# Editing a minibinder against an HD domain-containing protein

The target is an HD domain-containing protein, or possibly one domain of it: MNIDIANVLATMINYEQGCPHRVNHFLKVHSFARIIGEAEGLNSSEQYILEVAAAMHDCGIRASLLKHGYYNGKMQEEEGPAVAEKMMLELGMEEAIRDRVNFLIGHHHTYTNIDGSDYRILVEADFLVNIYEDELSADAIESVKEKYFITKKGREILTSLYQMPNEAGI

The starting design is a 63-residue minibinder: MSPEQEAALKELKSMGFIPLDDAVEFLKKRYGFEAKDLIEILEEFKDRPKEEVEEAIRALRRL

Co-folded model of the target and the binder:
């Protein structure tokens, strides 16, 4: 029996205490991941793994900052799984779930050899949030869509937000 | 640097979640930069580990 995603998110909010920016980031990534995963028809196990991974994907940032004074994608991939494993054990998650979640966290900035829909959707959800937070240009958004967006729902969301006319300017 | 290179540097900073090689290739295609122009941009780029940026510069110099 799996702990509810709300409790996973609450655990992550507590873990990220003092950093509202990282909390707002993973809440948005989780929301997009949930939407895309449901629309793409993931089974319940895949959907749960995806949503846990989305909530926890940046957990390596705090560890990297404490250890090295800075962070990058490779450091997050190296530091994240141990942090996530500890929290998932405390939450009572089964080994198969923890193994896949740790794999996703350890690869979430690696965009080659994507081996499943959960991994693909996590990448797309994170990109949707990074596109907004980093204010990518229209041309950069098109390039990112071309290279990294594969799911029907992920591409629909990106197109709706950035590539549709806003004739009213609202 | 030129105004276009300054704009490209700002855009490069916004693409921190993308592999550096892909971001550089995007700038090349969008702005039509030659390798020397991209190298100047990368020499001002401090948002990634210095070794990663230096390897990208070395790759451009080999062209």
């Amino acid at each position: 029996m799996n702990i509810d995603i709300a409790n996973v998110l609450a655990t992550m909010i507590n873990y990220e205490q003092g950093c509202p920016h990282r909390v707002n980031h993973f809440l948005k990534v989780h929301s997009f991941a949930r939407i895309i995963g449901e629309a793409e028809g993931l089974n319940s196990s895949e959907q749960y793994i995806l949503e846990v991974a989305a909530a926890m994907h940046d957990c390596g940032i705090r560890a990297s900052l404490l250890k090295h004074g800075y962070y990058n994608g490779k450091m997050q991939e190296e530091e994240g799984p141990a942090v996530a494993e500890k929290m998932m054990l405390e939450l009572g998650m089964e080994e198969a779930i923890r193994d896949r979640v740790n794999f996703l966290i350890g690869h979430h900035h690696t965009y080659t050899n994507i081996d499943g829909s959960d991994y693909r959707i996590l990448v797309e959800a994170d990109f949707l949030v990074n596109i907004y937070e980093d204010e990518l240009s229209a041309d950069a958004i098109e390039s990112v869509k071309e290279k990294y967006f594969i799911t029907k729902k992920g591409r629909e969301i990106l197109t709706s937000l950035y590539q549709m006319p806003n004739e009213a300017g609202i | 640097m030129s105004p276009e290179q300054e704009a490209a540097l700002k855009e490069l900073k916004s693409m921190g979640f993308i592999p550096l090689d892909d971001a550089v290739e995007f700038l090349k295609k969008r702005y039509g930069f030659e390798a020397k122009d991209l190298i100047e941009i990368l020499e001002e780029f401090k948002d990634r580990p210095k070794e990663e940026v230096e390897e990208a510069i070395r790759a451009l110099r080999r062209l």

The site on the target combines a hydrophobic patch (F127, I131, L136 and V144) with the tyrosines Y111 and Y148 and several polar residues, including acidic D134 and D139 and basic K147. Most of it is helical, while Y111, L136 and S137 lie in loops.

The binder meets it with two helices and the loop between them. E11, on helix 1, hydrogen bonds to target S137. In the loop, F17 rests against target F127, N130, I131 and L136 and makes a backbone hydrogen bond to Y111; I18 touches V144 and Y148, and P19 leans on Y111. On helix 2, D22 pairs with target K147 and hydrogen bonds to Y148, F26 covers D139, A140 and S143, and R30 pairs with D139. Throughout, residues numbered above 63 belong to the target.

All structures and outcomes here are computed, not measured, so read every effect on binding as a prediction. Each variant is made from, and compared with, the best design so far, which we call the baseline.

## Variant 1: E11M+F17I

With E11M+F17I, the modelled interface deteriorates sharply. Methionine is a poor substitute for the glutamate that hydrogen bonds to target S137, and isoleucine replaces the flat ring on the hydrophobic patch with a shorter, branched group. The binder no longer docks reliably, and either edit could be responsible.

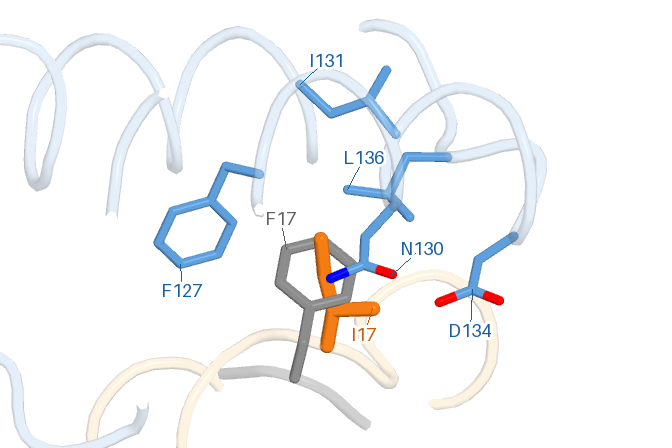
F17I, with the old side chain in gray, the new one in orange, and target F127, N130, I131, D134 and L136 in blue. The close-ups each come from a single predicted structure, whose polar contacts are dashed; the text counts only contacts that most of the models share.

## Variant 2: R30K

R30K comes out ahead in the prediction and becomes the baseline. From helix 2, lysine lies against target D139 and forms a salt bridge with it, just as arginine does. A positive charge suits this acidic partner, but the unchanged contacts do not explain the preference for lysine.

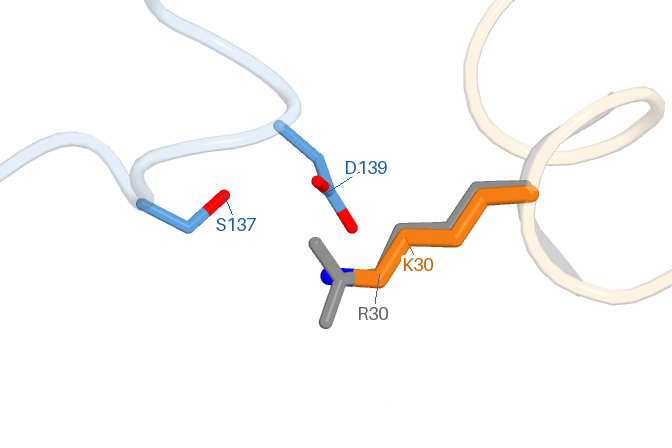
R30K beside target S137 and D139.

## Variant 3: F17Y+F26I

F17Y+F26I is predicted to diminish binding greatly. The loop ring, which in this baseline also touches target D134, gains a hydroxyl, while helix 2 loses the ring covering D139, A140 and S143. With no dependable placement of the binder, we cannot separate a poorly accommodated hydroxyl from lost packing.

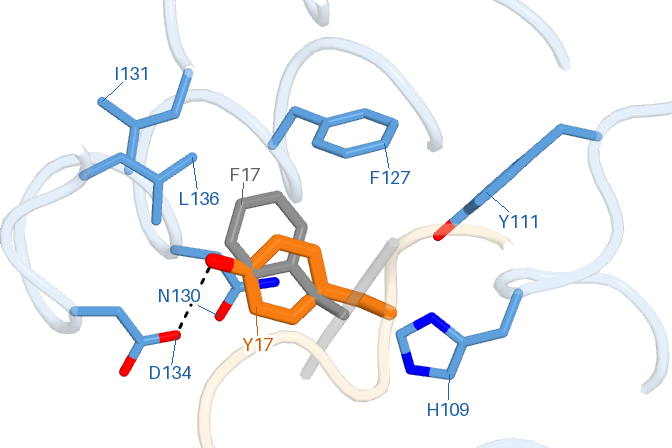
F17Y among target residues including Y111, F127, N130 and D134.

## Variant 4: E11Y

On its own, E11Y falls far behind in the prediction. The glutamate on helix 1 hydrogen bonds to target S137, and with tyrosine there the binding mode becomes uncertain. Tyrosine can hydrogen bond too, so the position probably depends on glutamate's charge, flexibility or smaller size.

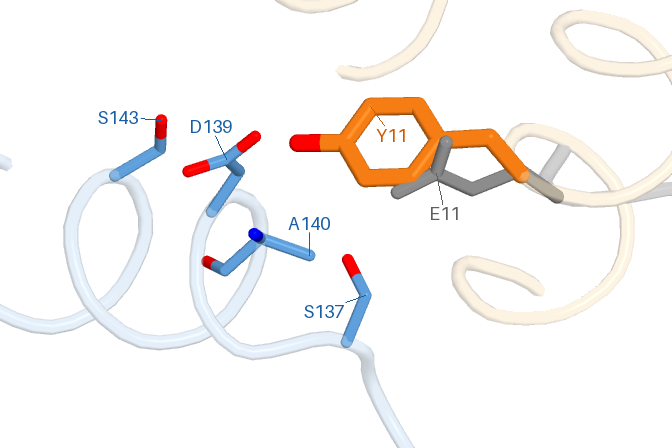
E11Y near target S137, D139, A140 and S143.

## Variant 5: E11M+F17L

Combining E11M with F17L makes the modelled interface deteriorate severely. Leucine is still hydrophobic, as the patch around target F127 and I131 would seem to favor, yet no convincing complex emerges. Since the glutamate facing S137 is also gone, this says little about leucine itself.

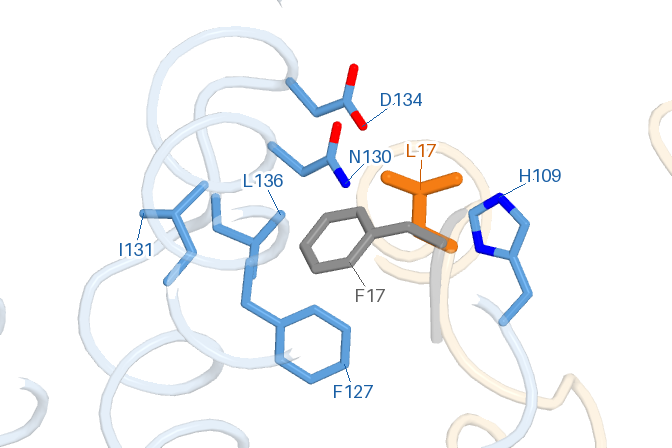
F17L laid onto the earlier design's pose, near target F127, N130, I131 and L136.

## Variant 6: F17D+F26A

For F17D+F26A, predicted binding is much diminished. Both aromatic contacts disappear, and the binder finds no settled position. Aspartate would bring a negative charge to the hydrophobic patch and acidic target D134, while alanine would leave A140 and its neighbors largely uncovered. Either is a plausible cost.

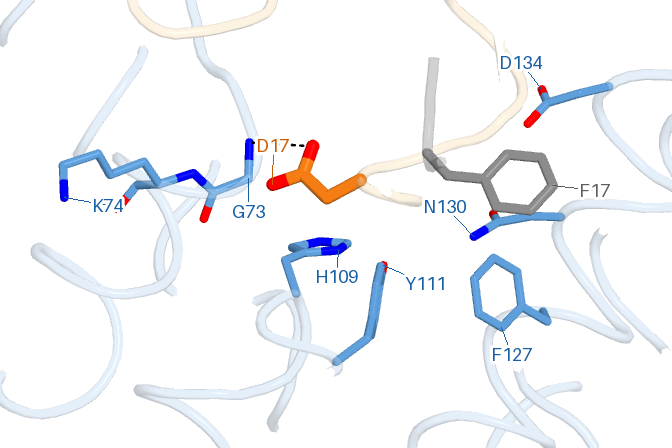
F17D with target residues including K74, Y111, F127 and D134.

## Variant 7: S14A+F17H

The edits S14A+F17H improve the modelled interface, and both join K30 in the baseline. On helix 1, alanine only grazes target D134 and L136, as serine does. Histidine keeps the backbone hydrogen bond to Y111 and the contact with N130, gives up packing against F127, I131 and L136, and hydrogen bonds to D134.

That polar bond may compensate for the lost packing, and alanine may steady the helix. This variant alone cannot apportion the gain.

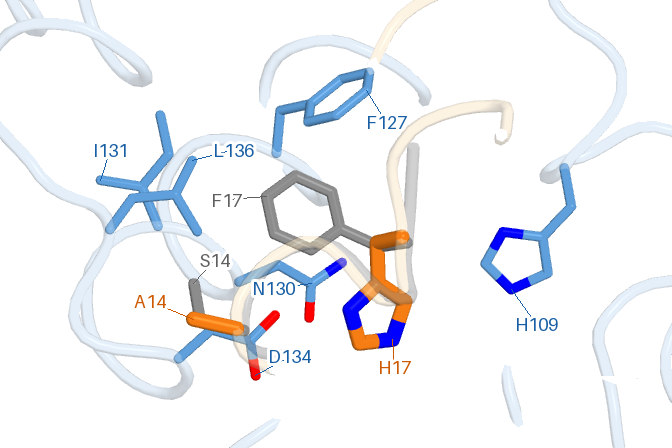
S14A and F17H facing target F127, N130, I131, D134 and L136.

## Variant 8: H17F+P19D

H17F+P19D comes out a long way behind in the prediction. The loop gives up histidine's bond to target D134 and proline's packing against Y111 and Y148, and the binder cannot be placed with confidence. Phenylalanine is accommodated in the earlier designs, so suspicion falls on P19D, although the pair does not isolate it.

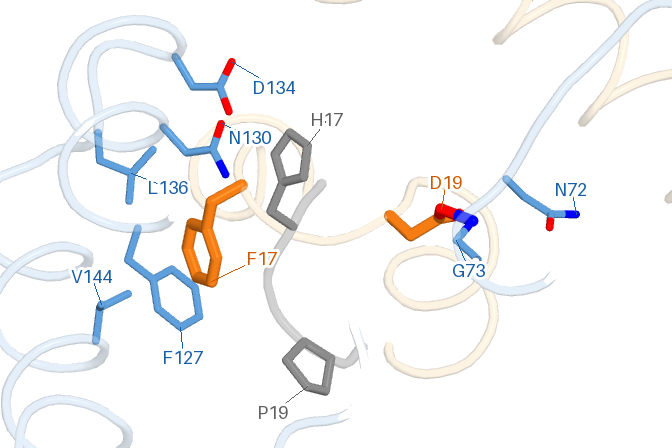
H17F and P19D with target residues including N72, F127, D134 and V144.

## Variant 9: A14N+E25D

With A14N+E25D, the modelled interface deteriorates. Asparagine brushes target E135 as well as D134 and L136, but makes no firm contact. On helix 2, neither glutamate nor aspartate at position 25 engages the target consistently. Both new residues favor helices less than those they replace, which may matter more than the contacts.

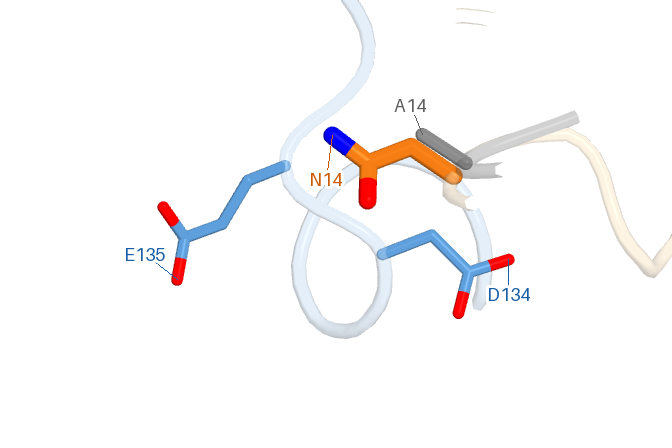
A14N next to target D134 and E135.

## Variant 10: I18M+D22M

The double edit I18M+D22M is predicted to diminish binding drastically. In the baseline, I18 sits against target V144, while D22 forms a salt bridge with K147 and a hydrogen bond with Y148. Methionine cannot reproduce those polar interactions and is floppier than isoleucine, so either edit could explain why the docking becomes unreliable.

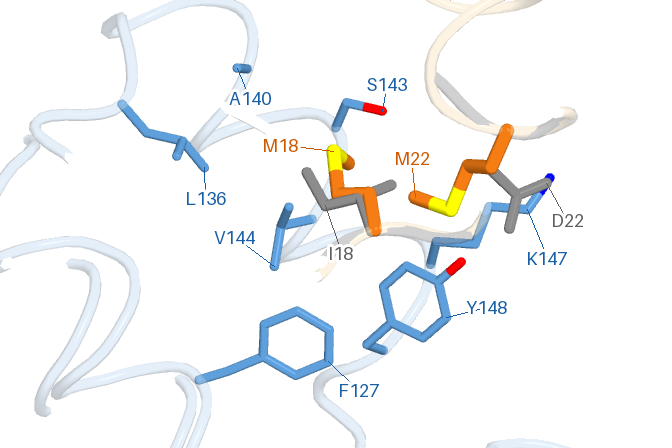
I18M and D22M laid onto the earlier design's pose, near target F127, V144, K147 and Y148.

## Variant 11: E11I+H17N

E11I+H17N lands far behind the baseline in the prediction, with no trustworthy binding mode. Isoleucine's side chain cannot hydrogen bond to target S137, and asparagine may not reach D134 as histidine does. The effects are entangled, but the result resembles every earlier replacement of E11.

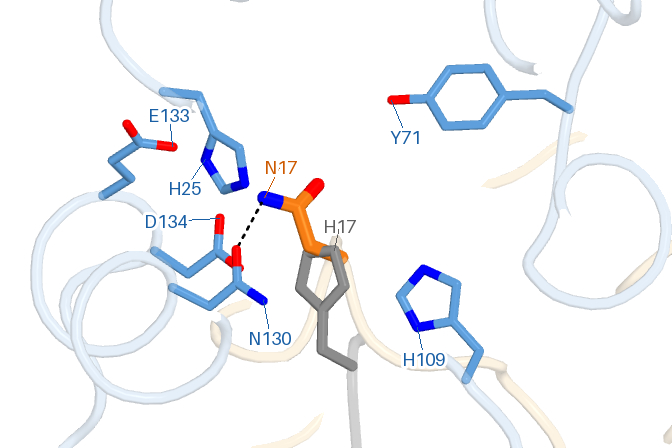
H17N with the target's H25, Y71, H109, N130, E133 and D134.

## Variant 12: P19A+K30E

Under P19A+K30E, the modelled interface deteriorates badly and the binder's position becomes ill defined. Alanine removes the rigid ring that lies against target Y111 and Y148. Glutamate replaces the salt bridge to D139 with a meeting of like charges. Repulsion is a reasonable guess, though a looser loop could contribute too.

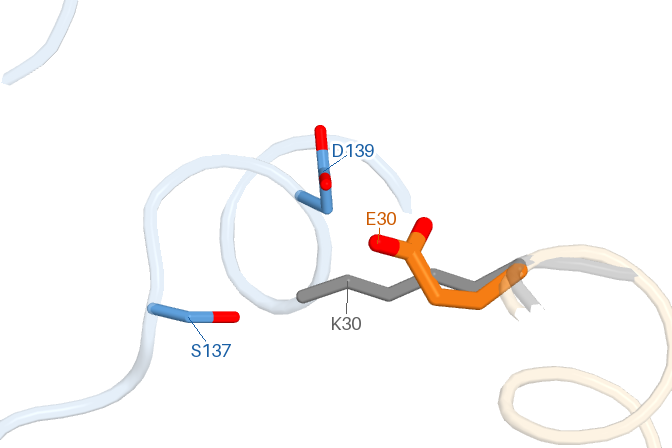
K30E laid onto the earlier design's pose, beside target S137 and D139.

## Variant 13: P19D

P19D alone is predicted to diminish binding steeply. Proline both restrains the loop and offers a nonpolar surface to target Y111 and Y148; aspartate does neither, and no reliable complex forms in the model. In this background the edit is damaging by itself, enough to account for variant 8.

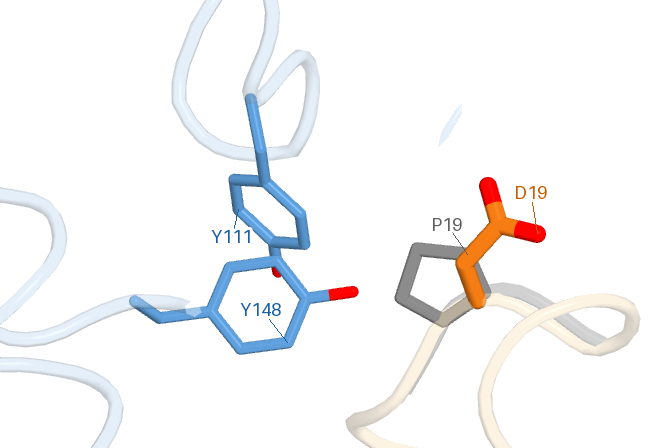
P19D laid onto the earlier design's pose, with target Y111 and Y148.

## Variant 14: A14F+D22Y

The aromatic pair A14F+D22Y comes out far behind in the prediction. Phenylalanine adds bulk where alanine just skims target D134 and L136, and tyrosine removes the carboxylate that engages K147 and Y148. Crowding and the lost salt bridge are both candidates, but the docking is too uncertain to choose between them.

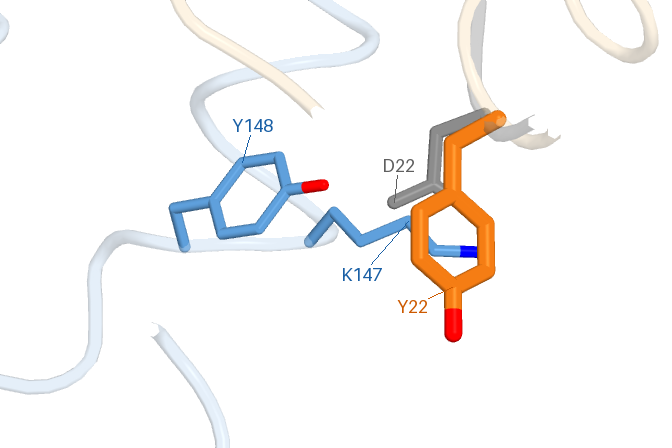
D22Y laid onto the earlier design's pose, beside target K147 and Y148.

## Variant 15: H17V+F26K

With H17V+F26K, predicted binding is again greatly diminished. Valine cannot supply histidine's hydrogen bond to target D134. Lysine might look like a partner for D139, but it lacks the broad ring that also covers A140 and S143. The model gives no secure placement from which to judge either edit.

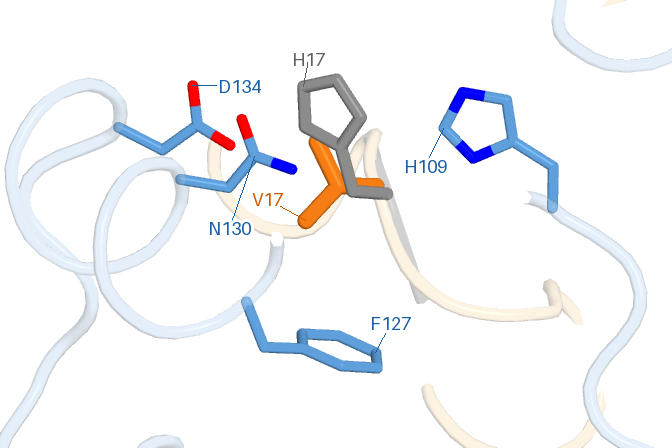
H17V laid onto the earlier design's pose, among target H109, F127, N130 and D134.

## Variant 16: H17F

The reversion H17F comes out about level in the prediction, so the baseline keeps histidine. Phenylalanine loses the hydrogen bond to target D134 and recovers packing against F127, I131 and L136, with the Y111 and N130 contacts preserved.

The two arrangements appear roughly equivalent. Because this variant differs from variant 2 only by S14A, it also points to alanine as the likely source of the gain in variant 7.

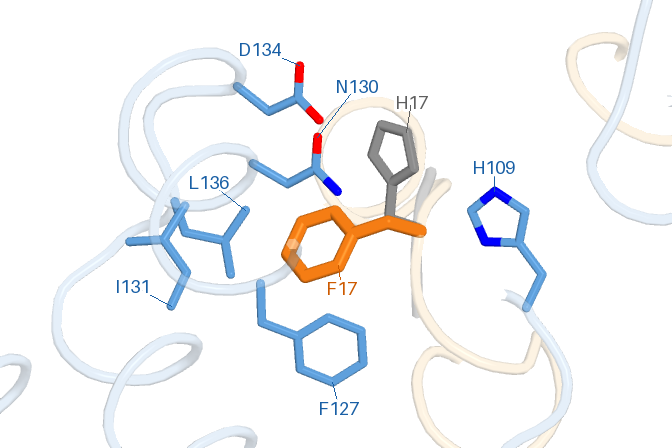
H17F against target F127, N130, I131, D134 and L136.

## Variant 17: A14N

A14N by itself makes the modelled interface deteriorate sharply. The binder still docks, and asparagine adds only a glancing contact with target E135 to those with D134 and L136. These contacts explain neither the large loss nor why it is milder alongside E25D. A helix effect is plausible, since alanine favors helices more than either serine or asparagine.

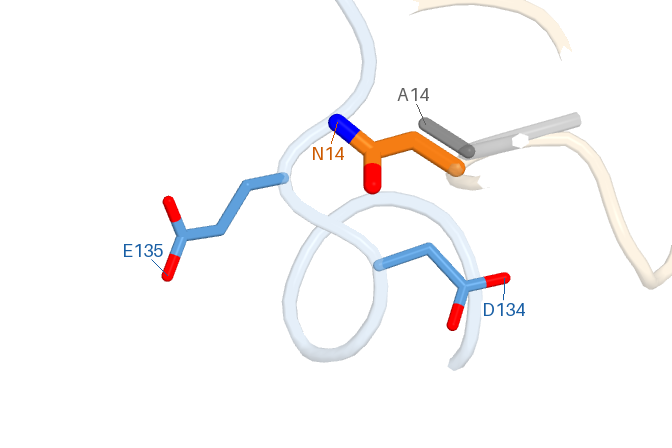
A14N alongside target D134 and E135.

## Variant 18: H17F+F26Y

H17F+F26Y is predicted to boost binding, and both edits enter the baseline. F17 lies against target F127, N130, I131, D134 and L136 and retains the backbone bond to Y111. Y26 preserves the ring's packing on D139, A140 and S143 while adding hydrogen bonds to S137 and the backbone of A140.

Since H17F alone makes little difference, the gain most likely comes from F26Y, whose hydroxyl finds polar partners without sacrificing the aromatic contact.

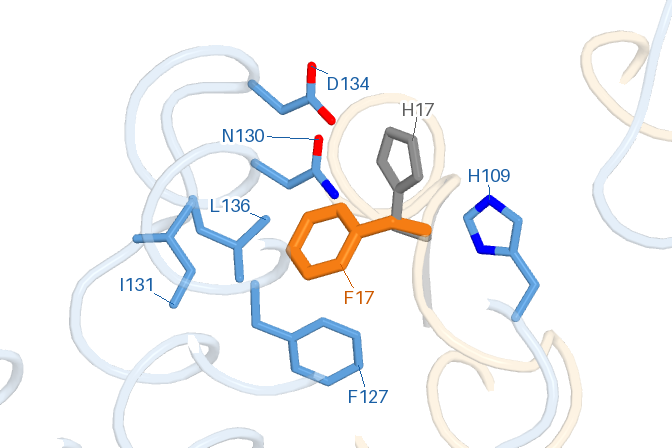
H17F surrounded by target H109, F127, N130, I131, D134 and L136.

## Variant 19: P19D+F45D

P19D+F45D comes out ahead in the prediction, and both edits are kept. Proline's packing against target Y111 and Y148 gives way to a backbone hydrogen bond between D19 and Y148. Binder I18 gains contact with F127 and Y148, and D22 now packs against Y148 too, while F17 loses touch with D134. Position 45, in another binder loop, has no consistent target contact before or after.

Compare variant 8, which also carries F17 and D19 yet falls far behind. The only differences are Y26 and D45. Perhaps Y26 anchors the binder well enough for the loop to resettle, or F45D alters the binder's own packing; no variant distinguishes these explanations.

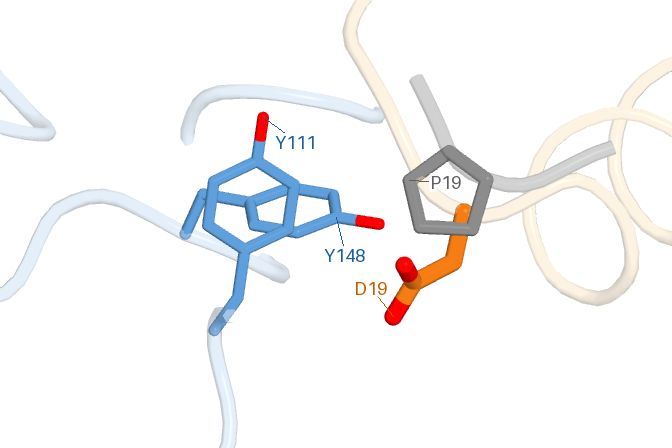
P19D beside target Y111 and Y148.

## The resulting design: S14A+P19D+F26Y+R30K+F45D

Variant 19 is the best design overall, with this sequence: MSPEQEAALKELKAMGFIDLDDAVEYLKKKYGFEAKDLIEILEEDKDRPKEEVEEAIRALRRL

It comes out far ahead of the start in the prediction, and its interface is confidently modelled. Besides the contacts already described, binder M15 rests on target L136 and A140, E25 forms a salt bridge with K147, and P49 touches N72.

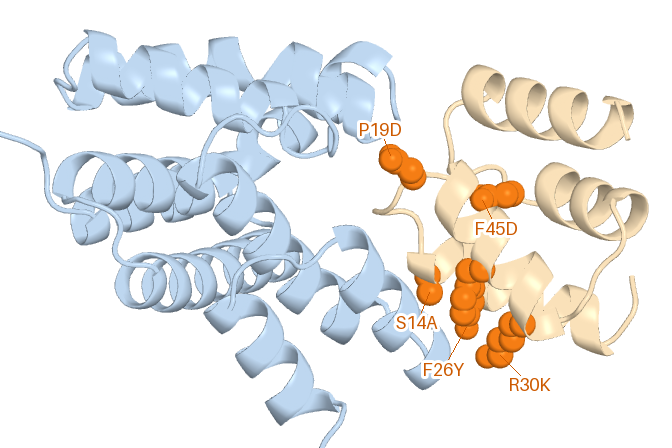
The whole final complex, with the target in pale blue, the binder in pale orange, and side chains that differ from the start as orange spheres.

## What this target wants from a binder

The predictions favor a binder loop that covers the target's hydrophobic patch, with F17 against F127, I131 and L136, its backbone bonded to Y111, and I18 against V144 and its neighbors. Histidine at 17 does about as well where directly compared, apparently by bonding to D134 instead. At 26 they favor tyrosine, which combines packing with hydrogen bonds to S137 and A140.

Around this core, they favor matched polar partners: glutamate at 11 for target S137, aspartate at 22 for K147 and Y148, and a positive residue at 30, preferably lysine, for D139. Position 14 does best with small, helix-forming alanine.

They disfavor replacing E11 with an aromatic or hydrophobic residue and putting asparagine at 14. Removing the charge at 22, reversing it at 30, and losing the ring at 17 or 26 also look unfavorable, although, like the aliphatic replacements of E11, these occur only in paired edits. Position 19 depends on context: aspartate is favored in the design carrying Y26 and D45, and proline in the other backgrounds tried.